# Substitutions in a minibinder against a hydrogenase maturation protease

The binder covers a patch of a bacterial hydrogenase maturation protease where helices meet loops, mixing nonpolar side chains, charged groups and exposed backbone.

Target sequence: MEKIGVMGVGNVLLRDEGFGVKLLYILQAKYEFPDNVILIDGGTAGILLSPEIDQLDKLLIIDVVRAEGKPGDIKLYEKEDFFLDRLPLKLSPHQLGLQEVLLLNEIKGSCPKEIKLVGVIPKSIETGTNLSPELEEKIPEVERLVLEILRAWGVEPKEKEEPETLNLWWEKKPSEEA

Starting binder, 68 residues: GETEAEREARKRKLRRIRARLRIAYRIMLEEADAFERMGNGPNAEKWRREVKMERDYVLGAIEELLAE

Predicted structure:
Amino acid sequence: MEKIGVMGVGNVLLRDEGFGVKLLYILQAKYEFPDNVILIDGGTAGILLSPEIDQLDKLLIIDVVRAEGKPGDIKLYEKEDFFLDRLPLKLSPHQLGLQEVLLLNEIKGSCPKEIKLVGVIPKSIETGTNLSPELEEKIPEVERLVLEILRAWGVEPKEKEEPETLNLWWEKKPSEEA
Amino acid sequence: GETEAEREARKRKLRRIRARLRIAYRIMLEEADAFERMGNGPNAEKWRREVKMERDYVLGAIEELLAE
């Protein structure tokens, strides 16, 4: 059975840069995944999960990307794009770190055989924790695309009857505002 | 086997990766400092700790590969 990773990437302290990580937690809250699928919070710990990445046959990455287009536009990239210099021209520091670790794994011969990046063009990467309206509105469309990719990989996530409460460790809860 | 030219090309690539990652990790730590100044010290410290652990792990792995 293939080992599959779904990784949300980004700096949750820089508004839209946290999009991929937030979407990962939404997926975790709404769906049950088979045992061969691991969900990876790649923001602050993505590179520490390199041994887990070494074990993966397929990796789906969710992140923001700088590309031509409007905020909220969705771009799809594949493994070859990481290594053929076809990624968007400018990456944030954490995306540079991830790209370089994947390149390191390729040098070591341990990179996943298939990689897809679902990238969304950000509106704002200022300091802060909430997404821009443009990216917030795109959550359902990106969620559907992720599920389509997983289904094409033979993964059948099951929607939970009672979704878990979304607890984002970087956001203040309403009870803490009082 | 790996030829001498292939080995040197691999090490040049590793040194470039190392340099770019050092820059990336420094900037990630600076971002945590900015977030702390906005009043979210506990989350900034969690981020710093995780970035430092990741940096040490990855740069250490590169040094091992360069020593080969």
């Amino acid at each position: 059975m293939e080992k599959i990773g779904v990784m949300g990437v980004g700096n949750v302290l820089l508004r839209d840069e946290g999009f991929g990580v937030k979407l990962l937690y939404i997926l975790q809250a709404k769906y049950e995944f088979p045992d061969n699928v691991i969900l990876i919070d790649g923001g602050t710990a993505g590179i520490l999960l390199s041994p887990e990445i070494d074990q993966l046959d397929k990796l789906l990455i969710i992140d923001v990307v700088r590309a031509e287009g409007k905020p909220g536009d969705i771009k799809l990239y594949e493994k070859e794009d990481f290594f053929l210099d076809r990624l968007p021209l400018k990456l944030s520091p954490h995306q540079l770190g991830l790209q370089e670790v994947l390149l390191l794994n390729e040098i070591k011969g341990s990179c996943p055989k298939e990689i897809k990046l679902v990238g969304v063009i950000p509106k704002s990467i200022e300091t802060g924790t909430n997404l821009s309206p443009e990216l917030e509105e795109k959550i359902p469309e990106v969620e559907r695309l992720v599920l389509e990719i997983l289904r094409a990989w033979g993964v059948e996530p099951k929607e939970k009857e009672e979704p878990e409460t979304l607890n984002l460790w970087w956001e203040k809860k309403p009870s803490e505002e009082a | 086997g790996e030829t001498e030219a292939e080995r040197e090309a691999r090490k040049r690539k590793l040194r470039r990766i190392r340099a770019r990652l050092r820059i990336a990790y420094r900037i990630m730590l600076e971002e945590a400092d900015a977030f702390e100044r906005m009043g979210n010290g506990p989350n900034a410290e969690k981020w710093r700790r995780e970035v430092k652990m990741e940096r040490d792990y990855v740069l250490g792995a590169i040094e091992e590969l360069l020593a080969e």

All structures here are computed rather than measured, as is every verdict on whether binding strengthens, weakens or holds. Each step alters the reference, the best design so far, and is compared with it.

## Step 1

Q: What does p.Phe35Trp, in binder helix 1, do?

A: Predicted affinity stays about level, and the start remains the reference. Neither design has a reliable placement on the target, so contacts cannot explain why the larger ring makes little difference.

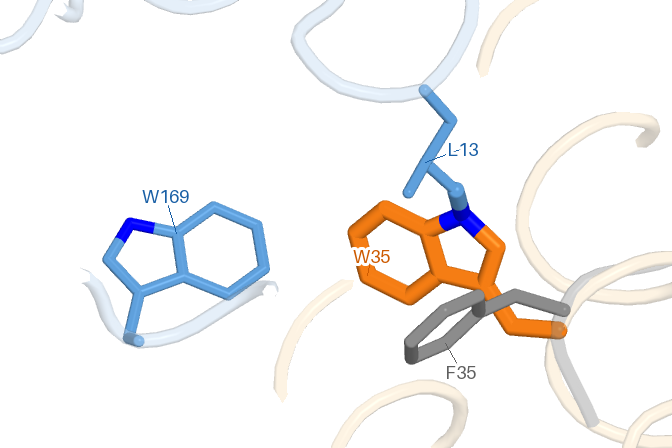
The p.Phe35Trp site, with the old binder overlaid on the new pose, the old side chain gray, the new one orange, and target Leu13 and Trp169 blue. Each close-up shows one of several predicted models, with close polar atoms joined by dashes; the text goes by what most predictions agree on, which may be fewer bonds.

## Step 2

Q: How does p.Ile17Arg, in helix 1, fare?

A: Predicted affinity falls, so Ile17 stays. A branched hydrocarbon gives way to a long, positive side chain, but both poses are too uncertain to identify a lost contact.

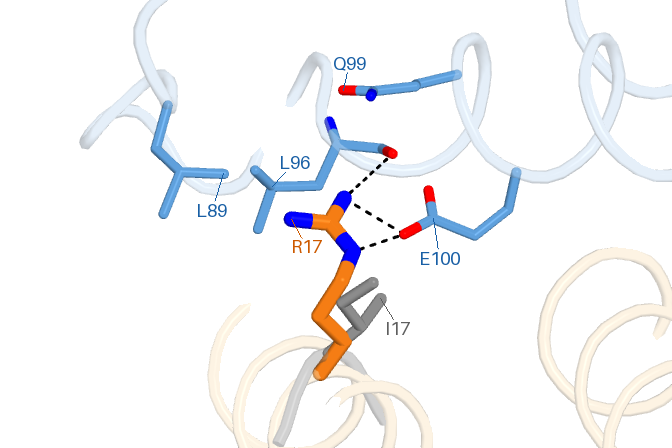
The p.Ile17Arg site with target Leu96, Gln99 and Glu100, the old binder overlaid on the new pose.

## Step 3

Q: What follows from p.Arg10Trp, earlier in that helix?

A: It lowers predicted affinity and is set aside. A flexible, charged residue becomes a bulky aromatic one, with no dependable pose to show why that matters.

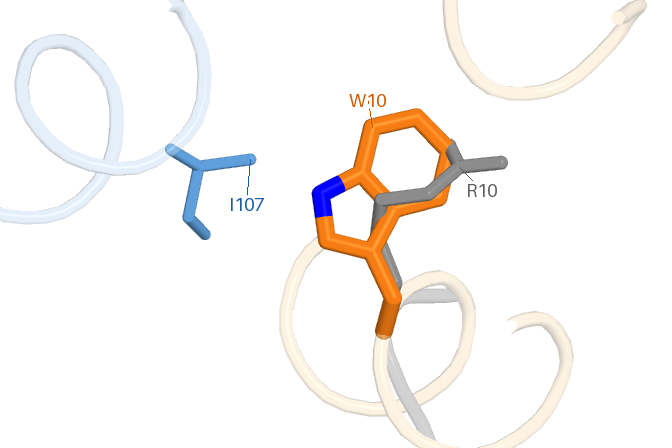
The p.Arg10Trp site with target Ile107.

## Step 4

Q: What happens when p.Arg20Leu in helix 1 joins p.Trp47Leu and p.Leu65Tyr in helix 2?

A: Predicted affinity falls, and none is kept. The trio removes a charge and a large ring and adds a phenol. Placement remains uncertain, and no single substitution can be blamed.

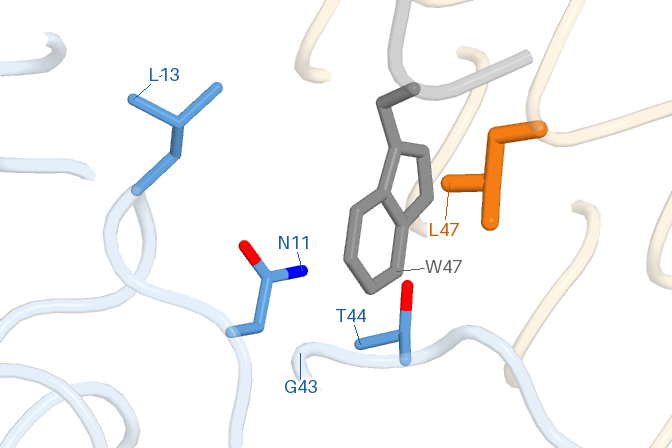
The p.Trp47Leu site with target Asn11, Leu13, Gly43 and Thr44.

## Step 5

Q: How does p.Phe35Ala combine with p.Glu54Asp and p.Val58Ile in helix 2?

A: Predicted affinity hardly moves, and the reference stands. The helix 2 substitutions preserve chemical character, while alanine removes a ring. There are no trustworthy contacts to compare.

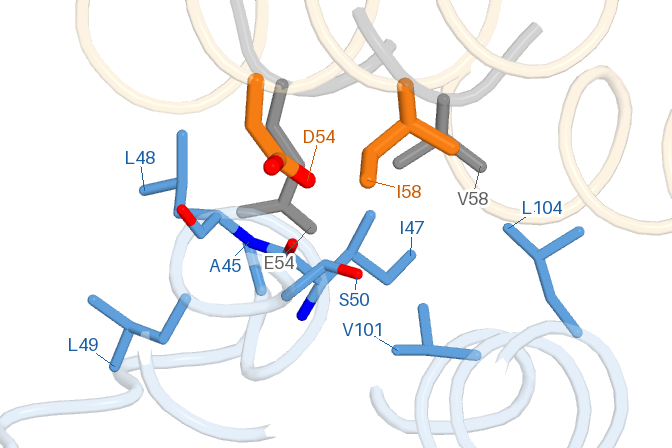
The p.Glu54Asp and p.Val58Ile sites with target Leu48, Leu49, Val101 and Leu104.

## Step 6

Q: What do p.Lys13Arg, p.Phe35Asp and p.Met38Ala do to the design, all in helix 1?

A: Together they lower predicted affinity and are dropped. Losing two large nonpolar side chains could matter, but the unsettled poses cannot confirm it.

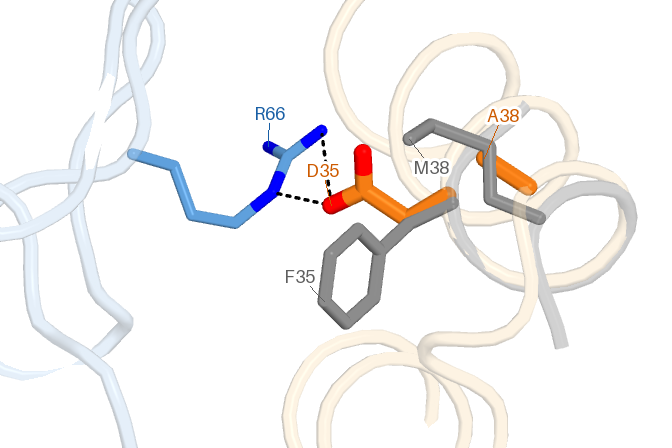
The p.Phe35Asp and p.Met38Ala sites with target Arg66, the old binder overlaid on the new pose.

## Step 7

Q: What about an aromatic residue in helix 1, p.Ile17Tyr?

A: Predicted affinity falls, and Ile17 stays. Arginine and tyrosine are both larger and more polar than isoleucine, suggesting a preference for compact hydrocarbon here, though no firm pose supports that inference.

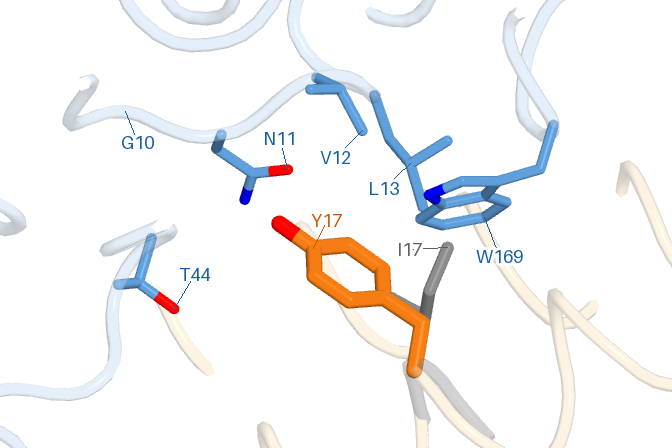
The p.Ile17Tyr site with target Asn11, Leu13 and Trp169, the old binder overlaid on the new pose.

## Step 8

Q: How does p.Trp47Thr, in helix 2, compare?

A: Predicted affinity is essentially unchanged, and the start is still the reference. The large ring seems dispensable in this background, although neither binder docks convincingly.

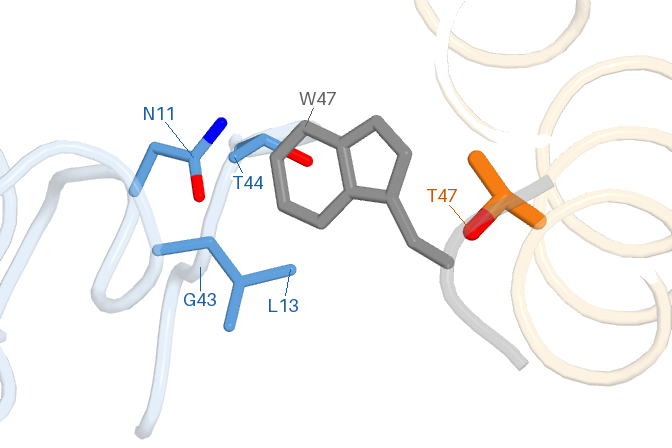
The p.Trp47Thr site with target Asn11, Leu13, Gly43 and Thr44.

## Step 9

Q: What does p.Ala61Glu, late in helix 2, do?

A: Predicted affinity rises sharply, making this the reference. The alanine design has no reliable pose, whereas Glu61 forms a salt bridge with target Lys108. The negative target Asp54 is also close, but attraction to the lysine apparently outweighs that repulsion and may help fix the binder's position.

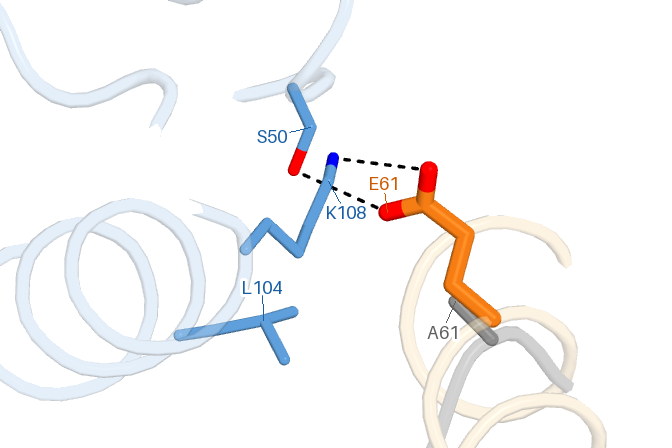
The p.Ala61Glu site with target Ser50, Leu104 and Lys108.

## Step 10

Q: What comes of the charge reversal p.Glu54Arg, in helix 2?

A: Predicted affinity falls, so Glu54 stays. The glutamate rests against target Leu48; arginine instead meets target Ala45 and Leu49, and the binder shifts. Binder Met28 gains contact with target Ala45, while binder Trp47 loses target Asn11. The long, positive side chain may fit this loop only by disturbing the wider interface.

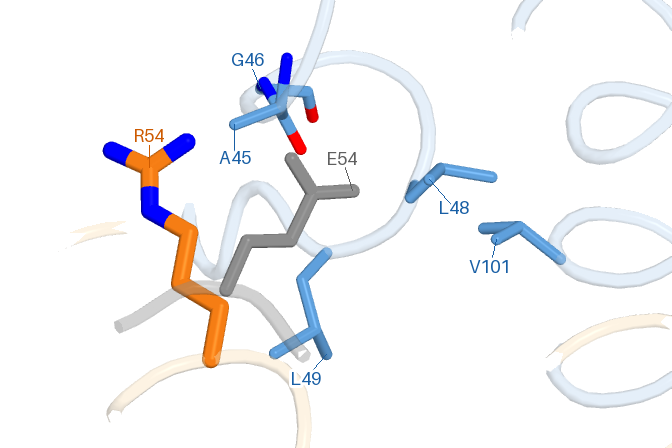
The p.Glu54Arg site with target Ala45, Leu48 and Leu49.

## Step 11

Q: One helical turn away, how does p.Glu50Asn fare?

A: It raises predicted affinity and joins the reference. Glu50 has no consistent target partner, but Asn50 lies against target Gly46, and binder Trp47 gains contact with target Gly43. A short, neutral amide plausibly suits this loop's exposed backbone better than a longer acid.

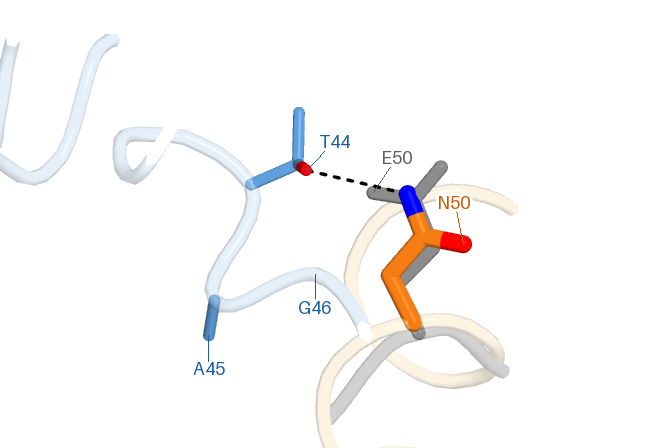
The p.Glu50Asn site with target Thr44, Ala45 and Gly46.

## Step 12

Q: What is the joint effect of p.Phe35Ala, p.Trp47Gln and p.Glu54Gly, across both helices?

A: Predicted affinity holds about steady, so the reference is unchanged. Ala35 keeps phenylalanine's contact with target Leu13, which binder Asn43 now also meets. Gln47 retains target Thr44 but loses Gly43, and Gly54 only grazes target Leu49, where glutamate sits snugly. Gains and losses may cancel.

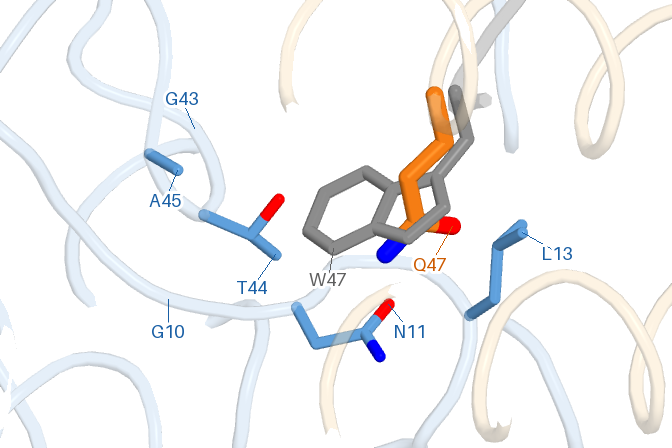
The p.Trp47Gln site with target Asn11, Leu13, Gly43 and Thr44.

## Step 13

Q: What if p.Phe35Ala and p.Trp47Gln come with p.Asn40Leu, in the binder's loop?

A: Predicted affinity rises, and all three carry forward. Asn40 only brushes target Trp170, whereas Leu40 settles against target Thr129. Ala35 keeps target Leu13. Gln47 trades tryptophan's contacts with target Gly43 and Thr44 for a hydrogen bond to the Gly43 backbone.

Along helix 2, binder Asn50 gains a hydrogen bond to the target Thr44 backbone, and binder Met53 and Tyr57 reach target Gly46 and Leu48, respectively. A closer fit along this loop may explain the rise, but no substitution is isolated, since step 12 also alters position 54.

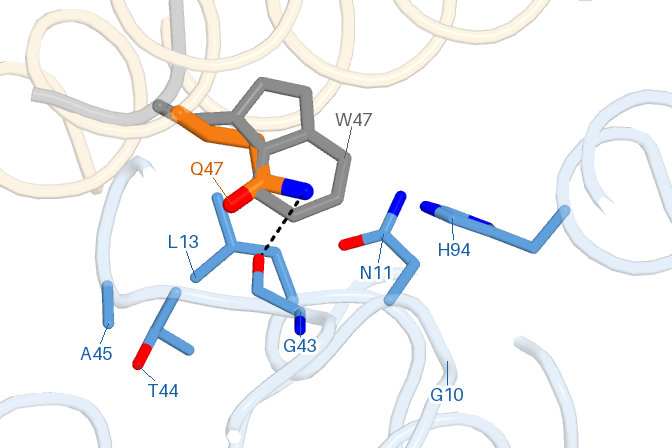
The p.Trp47Gln site with target Asn11, Gly43, Thr44 and His94.

## Step 14

Q: How does p.Ile27Gly, in helix 1, compare?

A: Predicted affinity goes up, and Gly27 enters the reference. Isoleucine presses against target Pro93, which glycine scarcely reaches. Binder Glu31 now meets that proline, and binder Ile23 meets target Leu96. Glycine usually destabilizes helices, but here removing bulk may let its neighbours approach the target.

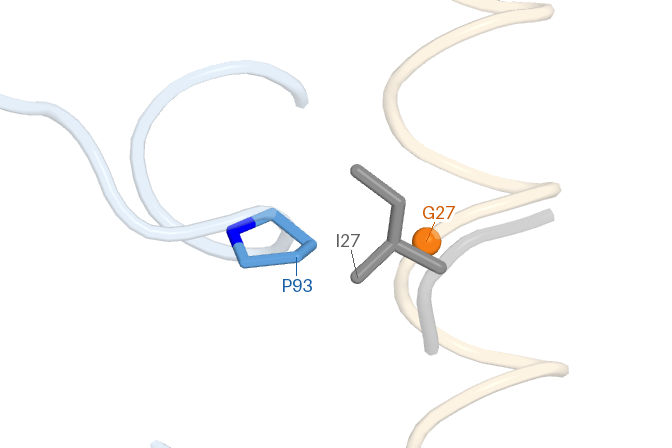
The p.Ile27Gly site with target Pro93.

## Step 15

Q: What results from p.Ala24Val in helix 1 with p.Glu54Val and p.Glu61Ile in helix 2?

A: Predicted affinity falls steeply, and the reference stands. Val24 adds target Pro93 and Gly97 to alanine's contact with Leu96. Val54 meets target Ala45, giving up glutamate's contacts with Leu48 and Leu49 and its hydrogen bond to the Leu49 backbone. Ile61 merely skims target Ser50 and Lys108, losing the hydrogen bond and salt bridge, respectively.

Binder Arg20 and Ile23 also lose target Leu96, and binder Gln47 loses a hydrogen bond to target Asn11. The missing polar bonds probably matter, consistent with step 9, but the three effects cannot be separated.

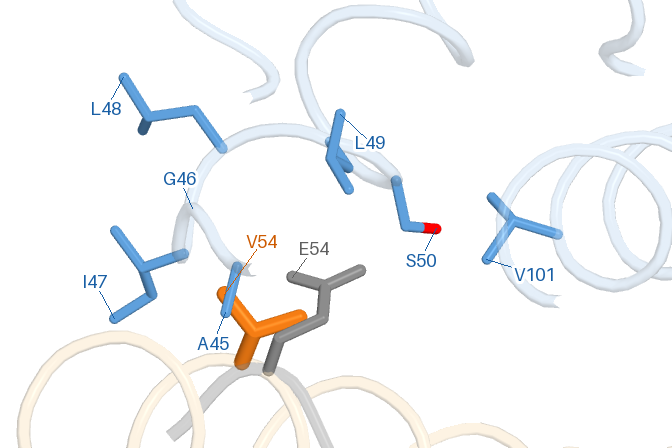
The p.Glu54Val site with target Ala45, Leu48, Leu49 and Ser50.

## What this target wants from a binder

The best design comes from step 14, with predicted affinity far above the start and a confidently modelled interface. It carries p.Ile27Gly, p.Phe35Ala, p.Asn40Leu, p.Trp47Gln, p.Glu50Asn and p.Ala61Glu.

Final sequence: GETEAEREARKRKLRRIRARLRIAYRGMLEEADAAERMGLGPNAEKQRRNVKMERDYVLGEIEELLAE

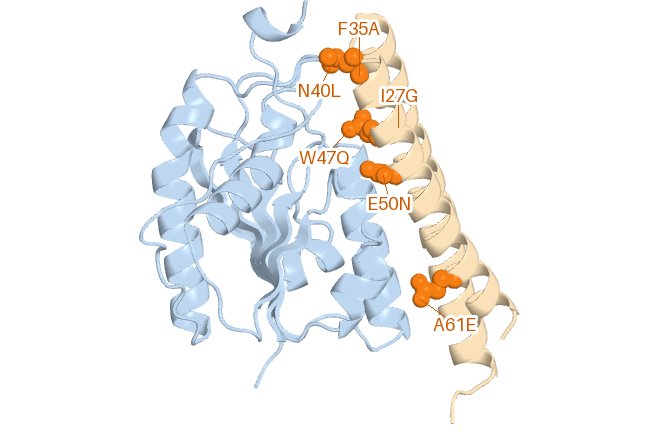
The final complex, with the target pale blue, the binder pale orange, and side chains that differ from the start as orange spheres.

The predictions most clearly favor glutamate at binder position 61, paired with target Lys108 and Ser50. Along the target loop from Gly43 to Leu49, they favor side chains that hydrogen-bond to backbone: binder Gln47, Asn50 and Glu54. They also favor minimal bulk at position 27, opposite target Pro93. Small Ala35 and nonpolar Leu40 cover target Leu13, though their benefit, like that of Gln47, is seen only in combination.

In the final model, binder Ile17 lies against target Glu100, Leu103 and Leu104, binder Arg10 rests on target Ile107, and binder Arg20 forms a salt bridge with target Glu100. The predictions disfavor arginine or tyrosine at 17, tryptophan at 10 and arginine at 54. Above all, they disfavor making both Glu54 and Glu61 nonpolar while enlarging Ala24.